Engineer: Which surface of the target, a Streptomyces 4'-phosphopantetheinyl transferase superfamily protein, does this 63-residue minibinder cover?

Target: MIERLLPPGVATAVAHGDPDIPEELLPGEEERVHRSVPARRREYATARRCARTALAALGLPEPPLPAGPSGAPRWPVGVVGSITHCEGYRAAAVARTTGTAALGIDAERHLPLPGGALGHIADDAERACLARLAQDRPGVCWDTVLFSAKEAVYKAWHPHFPRKLSFADASLTFRTEPAGTCGTFTARLLVPGSPYGCFPGRWTVADGLVVTAVHLAAPSA

Starting binder: ETDFEKALRLAKELEENEDDEELQEEIERILKRMDLFNRSFSYKYFMRVFPNIPFLYKFFVYW

Folding the sequences together gives this model.
Amino acid sequence: MIERLLPPGVATAVAHGDPDIPEELLPGEEERVHRSVPARRREYATARRCARTALAALGLPEPPLPAGPSGAPRWPVGVVGSITHCEGYRAAAVARTTGTAALGIDAERHLPLPGGALGHIADDAERACLARLAQDRPGVCWDTVLFSAKEAVYKAWHPHFPRKLSFADASLTFRTEPAGTCGTFTARLLVPGSPYGCFPGRWTVADGLVVTAVHLAAPSA
Amino acid sequence: ETDFEKALRLAKELEENEDDEELQEEIERILKRMDLFNRSFSYKYFMRVFPNIPFLYKFFVYW
């Protein structure tokens, strides 16, 4: 699914579950999950294997991907990447920094958010936009689409600025395509001093999943 | 008060009282109940908002 939201220069790999024999973690990777319950360890290990498979598709080595101080994966020099997981889905996307300036992905089950959650995620303009979208496409859990898009934005943002991005630090607008359950979004970043003011993104709903991606191309010479 | 709102309030209290075992147990019960409906949202949201509560690392892996 995520491969449909990303341009050809971005390599992807997916898994729809975890193997019965968990994927092996490489040196330095276990630290982040050493106290985690077994299900979390399996998810983490599968997602790291997806990331290495995607790196190999770019013709790159398959190194350990330990967590940095913030917990985010340490990607090889010259690589941007993003990892996501939800029930029944693990995915990684990687690209060379020569073609891609920012990259973020997210996947969620296509289910409504818990009651009370939307108000902590959406601003007033976003809530109005989602209400309008729901009139045209009532079968879409727009609250979950918004959450997923903001997760993709944060992952694209995180490597480029030392400050955390809260949910209120981005304001999103969405467009739907006439055919299918998919479209685009634009994320306005409300952070003083940010290296980026806006991220473009894409979203899709299919097969019980919401998938979102932010991809910003590197500047041409 | 929804389960999400209660979990949020208790996580804020736990941030200031990290060793409170009763808070830990109550949060765990609520989060397990929430996982019946949208598990990935729960761990992604809480790890984004409360990245420095060690008790939560047991149940949540964000990256």

Analyst: It covers the target's acidic cluster of D106, E108 and E151, a hydrophobic patch around I121, F147 and F167, the stretch from P114 to H120, and an edge bearing R32 and R40. All structures and outcomes here are computed predictions, with no binding measurements behind them.

Engineer: What happens with Y43->F/Y45->H? Binder Y43 hydrogen-bonds to target H85, and Y45 rests against target H120 and F167.

Analyst: The variant ranks far lower than the start. F43 makes no lasting contact, H45 keeps only F167, and binder K44 loses hydrogen bonds to target T84 and H85. Both the missing hydroxyl at 43 and the smaller, more polar ring at 45 may contribute.

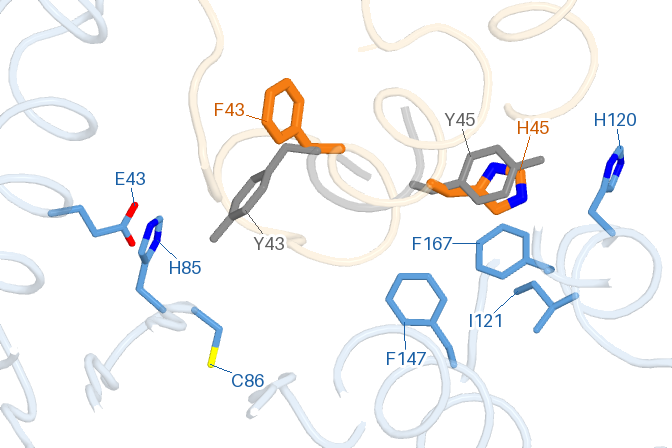
Y43->F/Y45->H near target H85, H120 and F167, with old side chains gray, new ones orange and target residues blue. Only one of the repeated predictions is pictured each time, with dashes for its possible hydrogen bonds; the description keeps to bonds found in a majority of the models.

Engineer: And Y45->F/Y57->R? Binder Y45 touches target H120 and F167, while the backbone of Y57 bonds to target S36.

Analyst: Predicted binding is about the same, so the starting design stays. F45 adds target I121 and F147, but R57 loses the S36 bond and sits near target R32. Extra hydrophobic contact may offset charge repulsion.

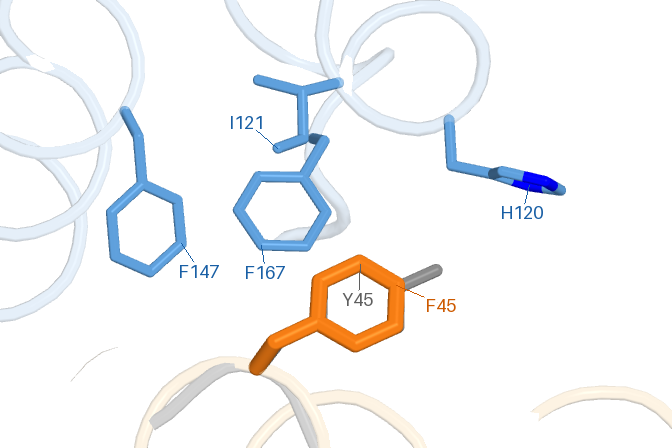
Y45->F with target H120, I121, F147 and F167.

Engineer: Binder F4 lies across target G116, A117 and H120, and R39 contacts target E87 near R40. What does F4->A/R39->D do?

Analyst: It is predicted to weaken binding greatly. Neither new residue holds a contact, and binder L8 leaves H120. Alanine probably cannot cover the surface that the ring does, though the change at 39 may also matter.

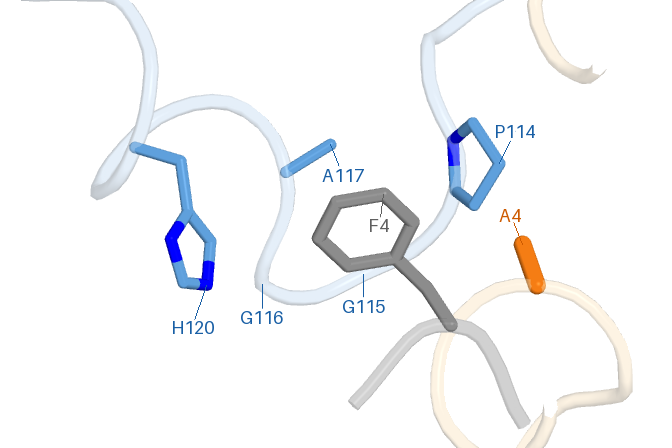
F4->A beside target G116, A117 and H120.

Engineer: How about F4->D/N52->H, replacing that same ring and a binder loop residue with no stable contact?

Analyst: Affinity is expected to fall sharply. D4 only grazes target P114, H52 stays unengaged, and binder T2 and L8 lose interactions with target G115 and H120. Both replacements of F4 suggest that its ring seats the first helix.

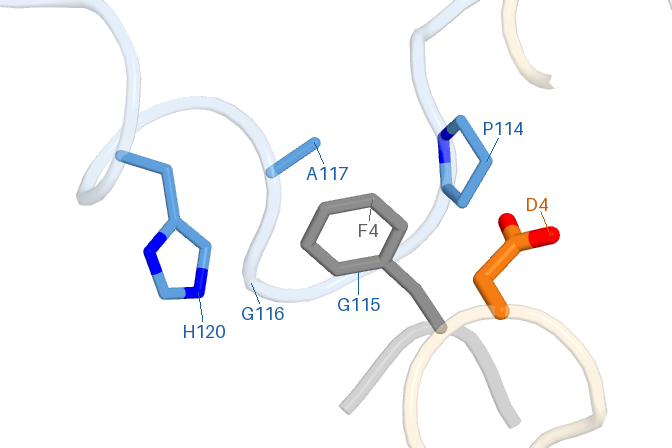
F4->D with target P114 through A117 and H120.

Engineer: What of K32->L/N38->D? Binder K32 has no regular partner, and N38 lightly brushes target E108, T144 and the L111 to P114 loop.

Analyst: That ranks lower. Neither new residue engages the target, and binder Y43 and Y62 lose hydrogen bonds. An aspartate may be unwelcome so near the acidic E108.

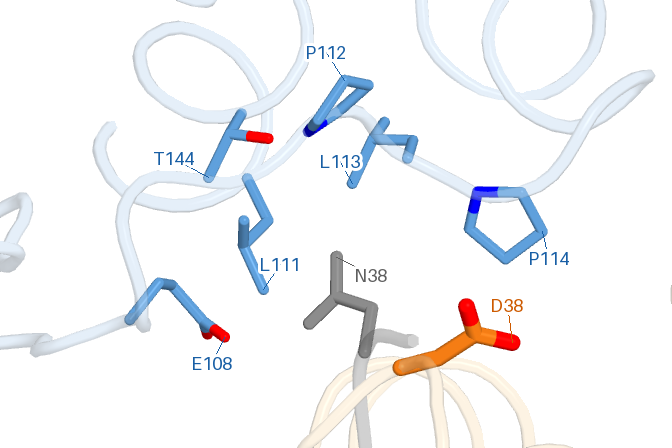
N38->D near target E108, L111, P112 and T144.

Engineer: And S40->T/V61->I? Binder S40 touches target C86 and bonds to E108; V61 meets target V33, R40 and Y44, with a backbone bond to H85.

Analyst: The ranking hardly moves, and neither change is kept. T40 preserves serine's contacts and I61 loses only R40, as seems reasonable for similar side chains. Binder Y43 leaves target H85 while binder F60 moves against it.

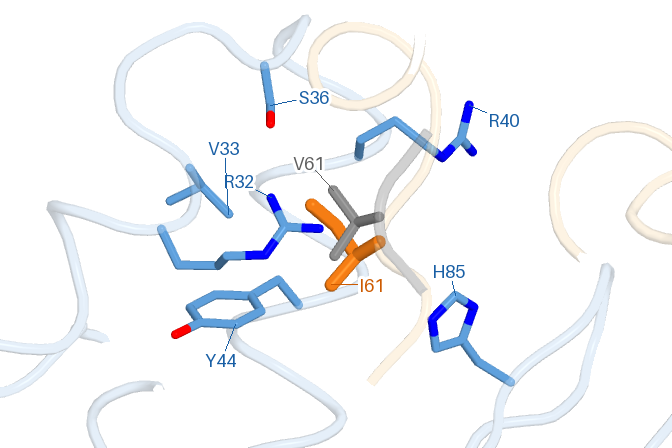
V61->I among target V33, R40, Y44 and H85.

Engineer: What about R39->K/W63->R? Binder R39 contacts target E87, and the terminal W63 nestles among target G71, A72, P73, Y154, K155 and H158.

Analyst: The pair is predicted to destabilize the complex. K39 still touches E87, but R63 retains only A72 and loses the backbone bond to target R48. A flexible cation is probably a poor substitute for a broad ring in this pocket.

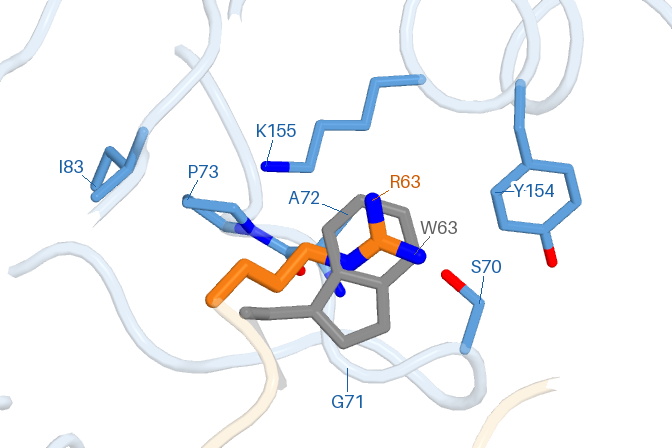
W63->R with target G71, A72, P73, Y154 and K155.

Engineer: How does Y45->F/V61->P fare? Binder Y45 sits on target H120 and F167, and V61 holds target V33, R40, Y44 and H85.

Analyst: It ranks lower. F45 adds target I121, while P61 trades all of valine's contacts for a backbone bond to target R32. Proline restricts the backbone and lacks an amide hydrogen, so it may reshape the binder's tail.

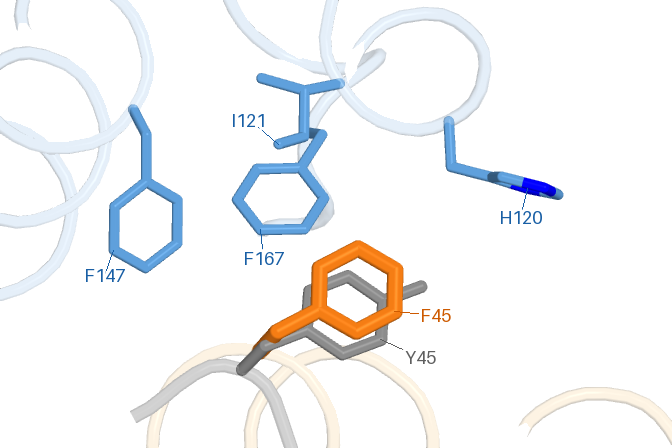
Y45->F beside target H120, I121 and F167.

Engineer: Binder K44 forms salt bridges with target D106 and E108 and hydrogen bonds with T84, H85 and A107; binder Y57 bonds to target S36. What follows from K44->E/Y57->P?

Analyst: A large loss of affinity is expected. E44 faces the like charges of target D106, E108 and E151, and P57 only skims S36. Repulsion replacing salt bridges is a likely cause, with proline possibly adding to it.

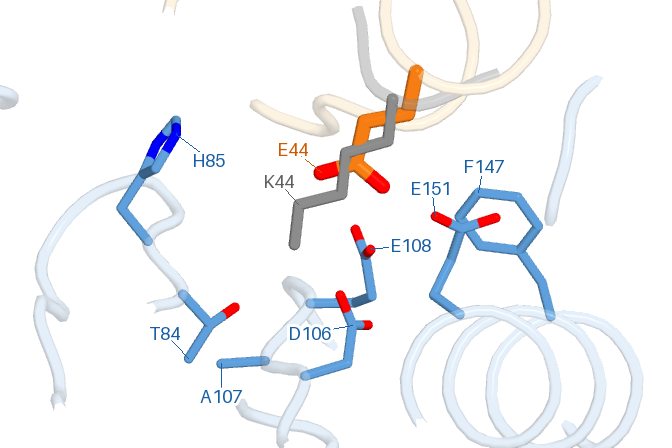
K44->E with target D106, E108 and E151.

Engineer: And K44->F/F60->Q, changing that salt-bridging lysine and a binder ring that just brushes target R40?

Analyst: This ranks far lower. F44 lies against target E151, and Q60 gains a hydrogen bond to target R32. That bond apparently cannot compensate for depriving the acidic cluster of lysine's charge.

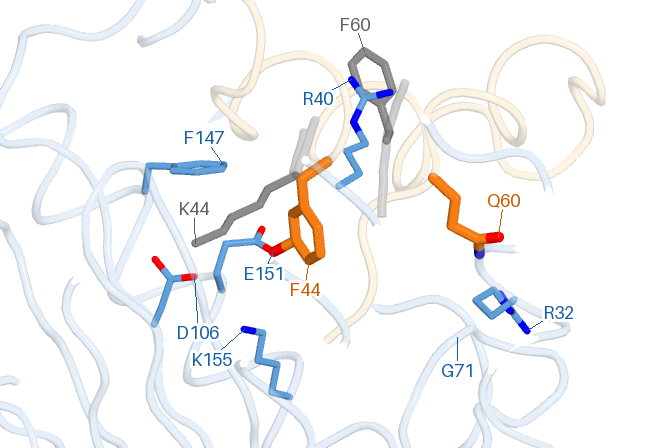
K44->F/F60->Q with target R32, R40, D106 and E151.

Engineer: What does E5->D/F37->Y do? Binder E5 and F37 make only glancing contact, with target G116 and L111 respectively.

Analyst: Predicted stability is essentially unchanged, and the start remains the best design so far. D5 bonds to target H120, Y37 grazes target R40, and binder T2 loses its bond to target G115. These peripheral gains and losses may cancel.

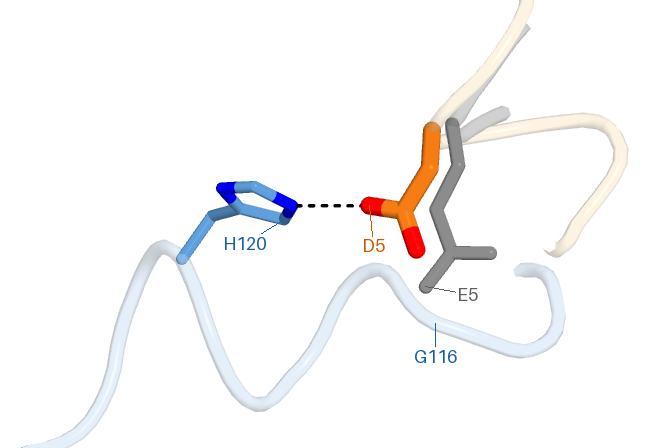
E5->D near target G116 and H120.

Engineer: How about K58->R/F59->Y? Binder K58 leans on target V37 and pairs with its backbone, while F59 skims target R40.

Analyst: It is predicted to strengthen binding, and both changes carry forward. R58 keeps the backbone bond, and Y59 now lies against V37. Binder F60 replaces Y43 at target H85, and binder E5 settles on target G116. A better-seated tail may explain the gain, though neither change is isolated.

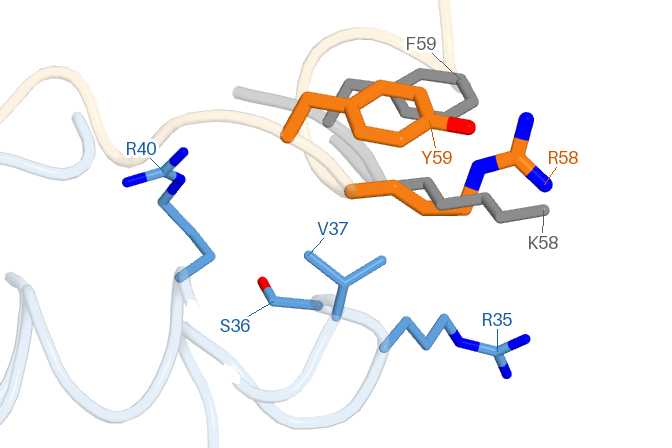
K58->R/F59->Y with target R35, S36, V37 and R40.

Engineer: On that design, what about Y45->F/Y57->H? Binder Y45 now touches target H120, I121 and F167, and Y57 has its backbone bond to target S36.

Analyst: It ranks lower than the best design so far. Both new residues keep those contacts, while binder F4 shifts from target H120 to P114. The contacts offer no clear explanation.

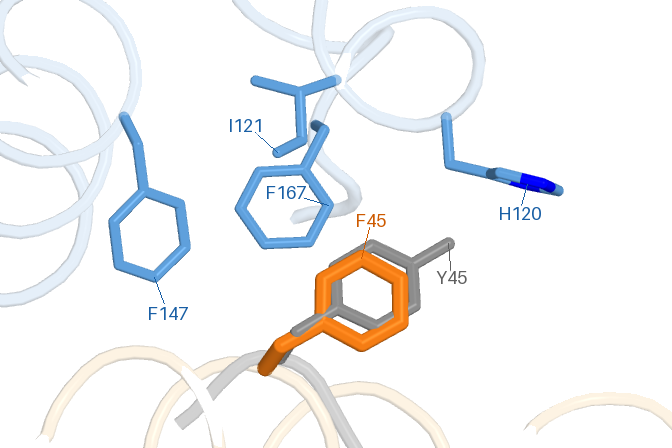
Y45->F alongside target H120, I121, F147 and F167.

Engineer: And R39->K/M47->E? Binder R39 sits near the like charge of target R40, and M47 has no persistent contact.

Analyst: The changes are expected to reduce affinity. K39 gains a salt bridge with target E87 and touches R109, while E47 stays unengaged. However, binder S40 loses its bond to target E108 and binder Y45 leaves target H120, which may outweigh the new bridge.

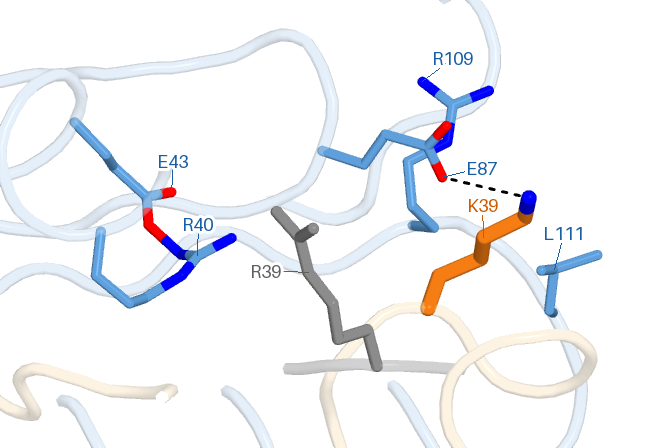
R39->K near target R40, E87 and R109.

Engineer: What happens with E5->Q/K44->V? Binder E5 rests on target G116, and K44 bridges target D106 and E108.

Analyst: The variant is predicted to destabilize the complex severely. Q5 scarcely reaches G116, and V44 touches target F147 and E151 without salt bridges. Acidic, aromatic and aliphatic replacements all accompany large losses, suggesting that this site needs lysine's charge and reach.

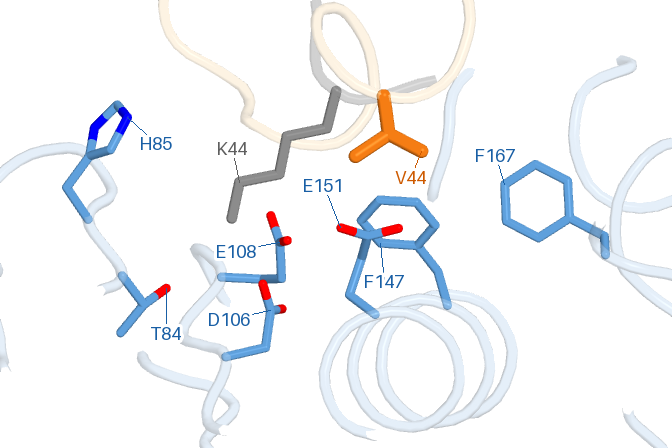
K44->V among target D106, E108, F147 and E151.

Engineer: What about S40->D/Y57->H? Binder S40 contacts target C86 and E108, and Y57 bonds through its backbone to target S36.

Analyst: It ranks higher and becomes the best design so far. D40 exchanges serine's contacts for a salt bridge with target R40, despite the nearby target E43. H57 keeps the S36 bond, and binder N38 gains one to the backbone of target P112. The bridge plausibly helps, since Y57->H also appears in a lower-ranking variant, but neither change is seen alone.

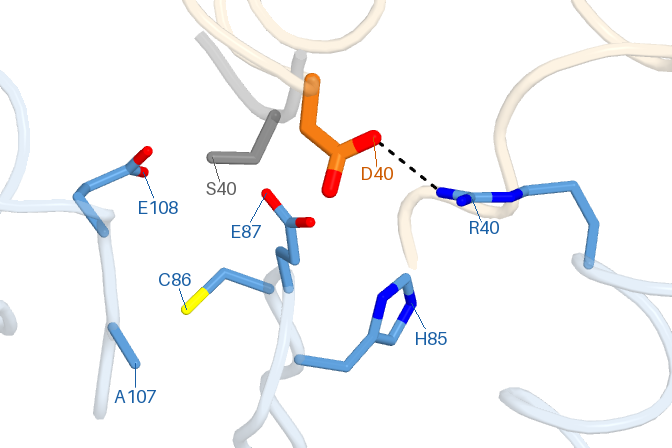
S40->D with target R40, C86 and E108.

Engineer: From there, how does L8->I/R48->L fare? Binder L8 touches target H120. Binder R48 forms a salt bridge with target E151, lies against Y154 and F167, and bonds to the L165 backbone.

Analyst: Weaker binding is predicted. I8 keeps H120, but L48 retains only Y154. Leucine can form neither of arginine's polar links, which probably accounts for the drop.

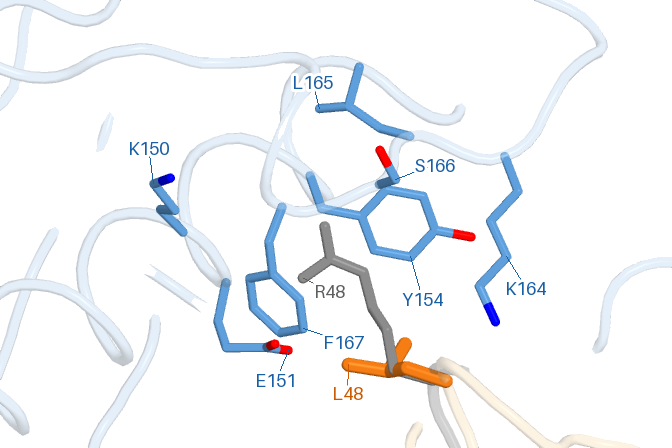
R48->L beside target E151, Y154, L165 and F167.

Engineer: And N38->S/Y45->F? Binder N38 now touches target L111 and bonds to P112, while Y45 meets target I121 and F167.

Analyst: That ranks far lower. F45 adds target A117 and H120, but S38 loses hold of the loop, and binder M34 and F4 leave target P114 and H120 respectively. Serine may be too short to stand in for asparagine.

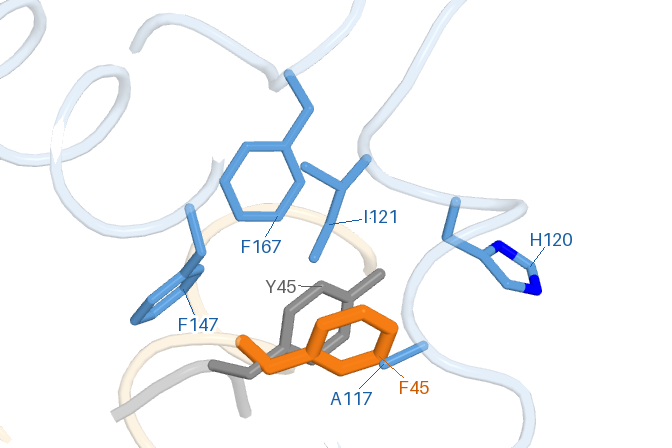
Y45->F with target A117, H120, I121 and F167.

Engineer: Which design is best overall?

Analyst: The one carrying S40->D/Y57->H/K58->R/F59->Y. It ranks far higher than the start, and its interface is predicted with confidence.

Final binder: ETDFEKALRLAKELEENEDDEELQEEIERILKRMDLFNRDFSYKYFMRVFPNIPFLHRYFVYW

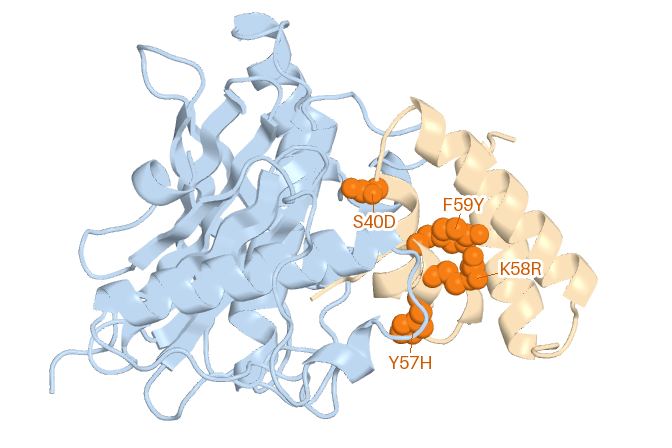
The final complex, with the target pale blue, the binder pale orange and side chains that differ from the start as orange spheres.

Engineer: So what does this target want from a binder?

Analyst: The changes come in pairs, so individual roles are inferred. The predictions favor long, positive side chains facing the target's acidic cluster: binder K44 for D106 and E108, and binder R48 for E151. They also favor large rings at binder F4, over target G116 to H120, and binder W63, between target P73 and Y154. Binder F41 and Y62 contact the hydrophobic patch and target E151 respectively, though neither is varied.

Around that core, the favored binder has asparagine at 38 for the target's P112 backbone, aspartate at 40 for target R40, and valine or isoleucine at 61. Its H57, R58 and Y59 run along target S36 and V37.

The predictions argue against removing the binder's positive charge at 44 or 48, stripping its rings at 4 or 63, or placing proline at 57 or 61. Tyrosine remains the safer choice at 45: phenylalanine often touches more of the target, yet no variant containing it ranks higher.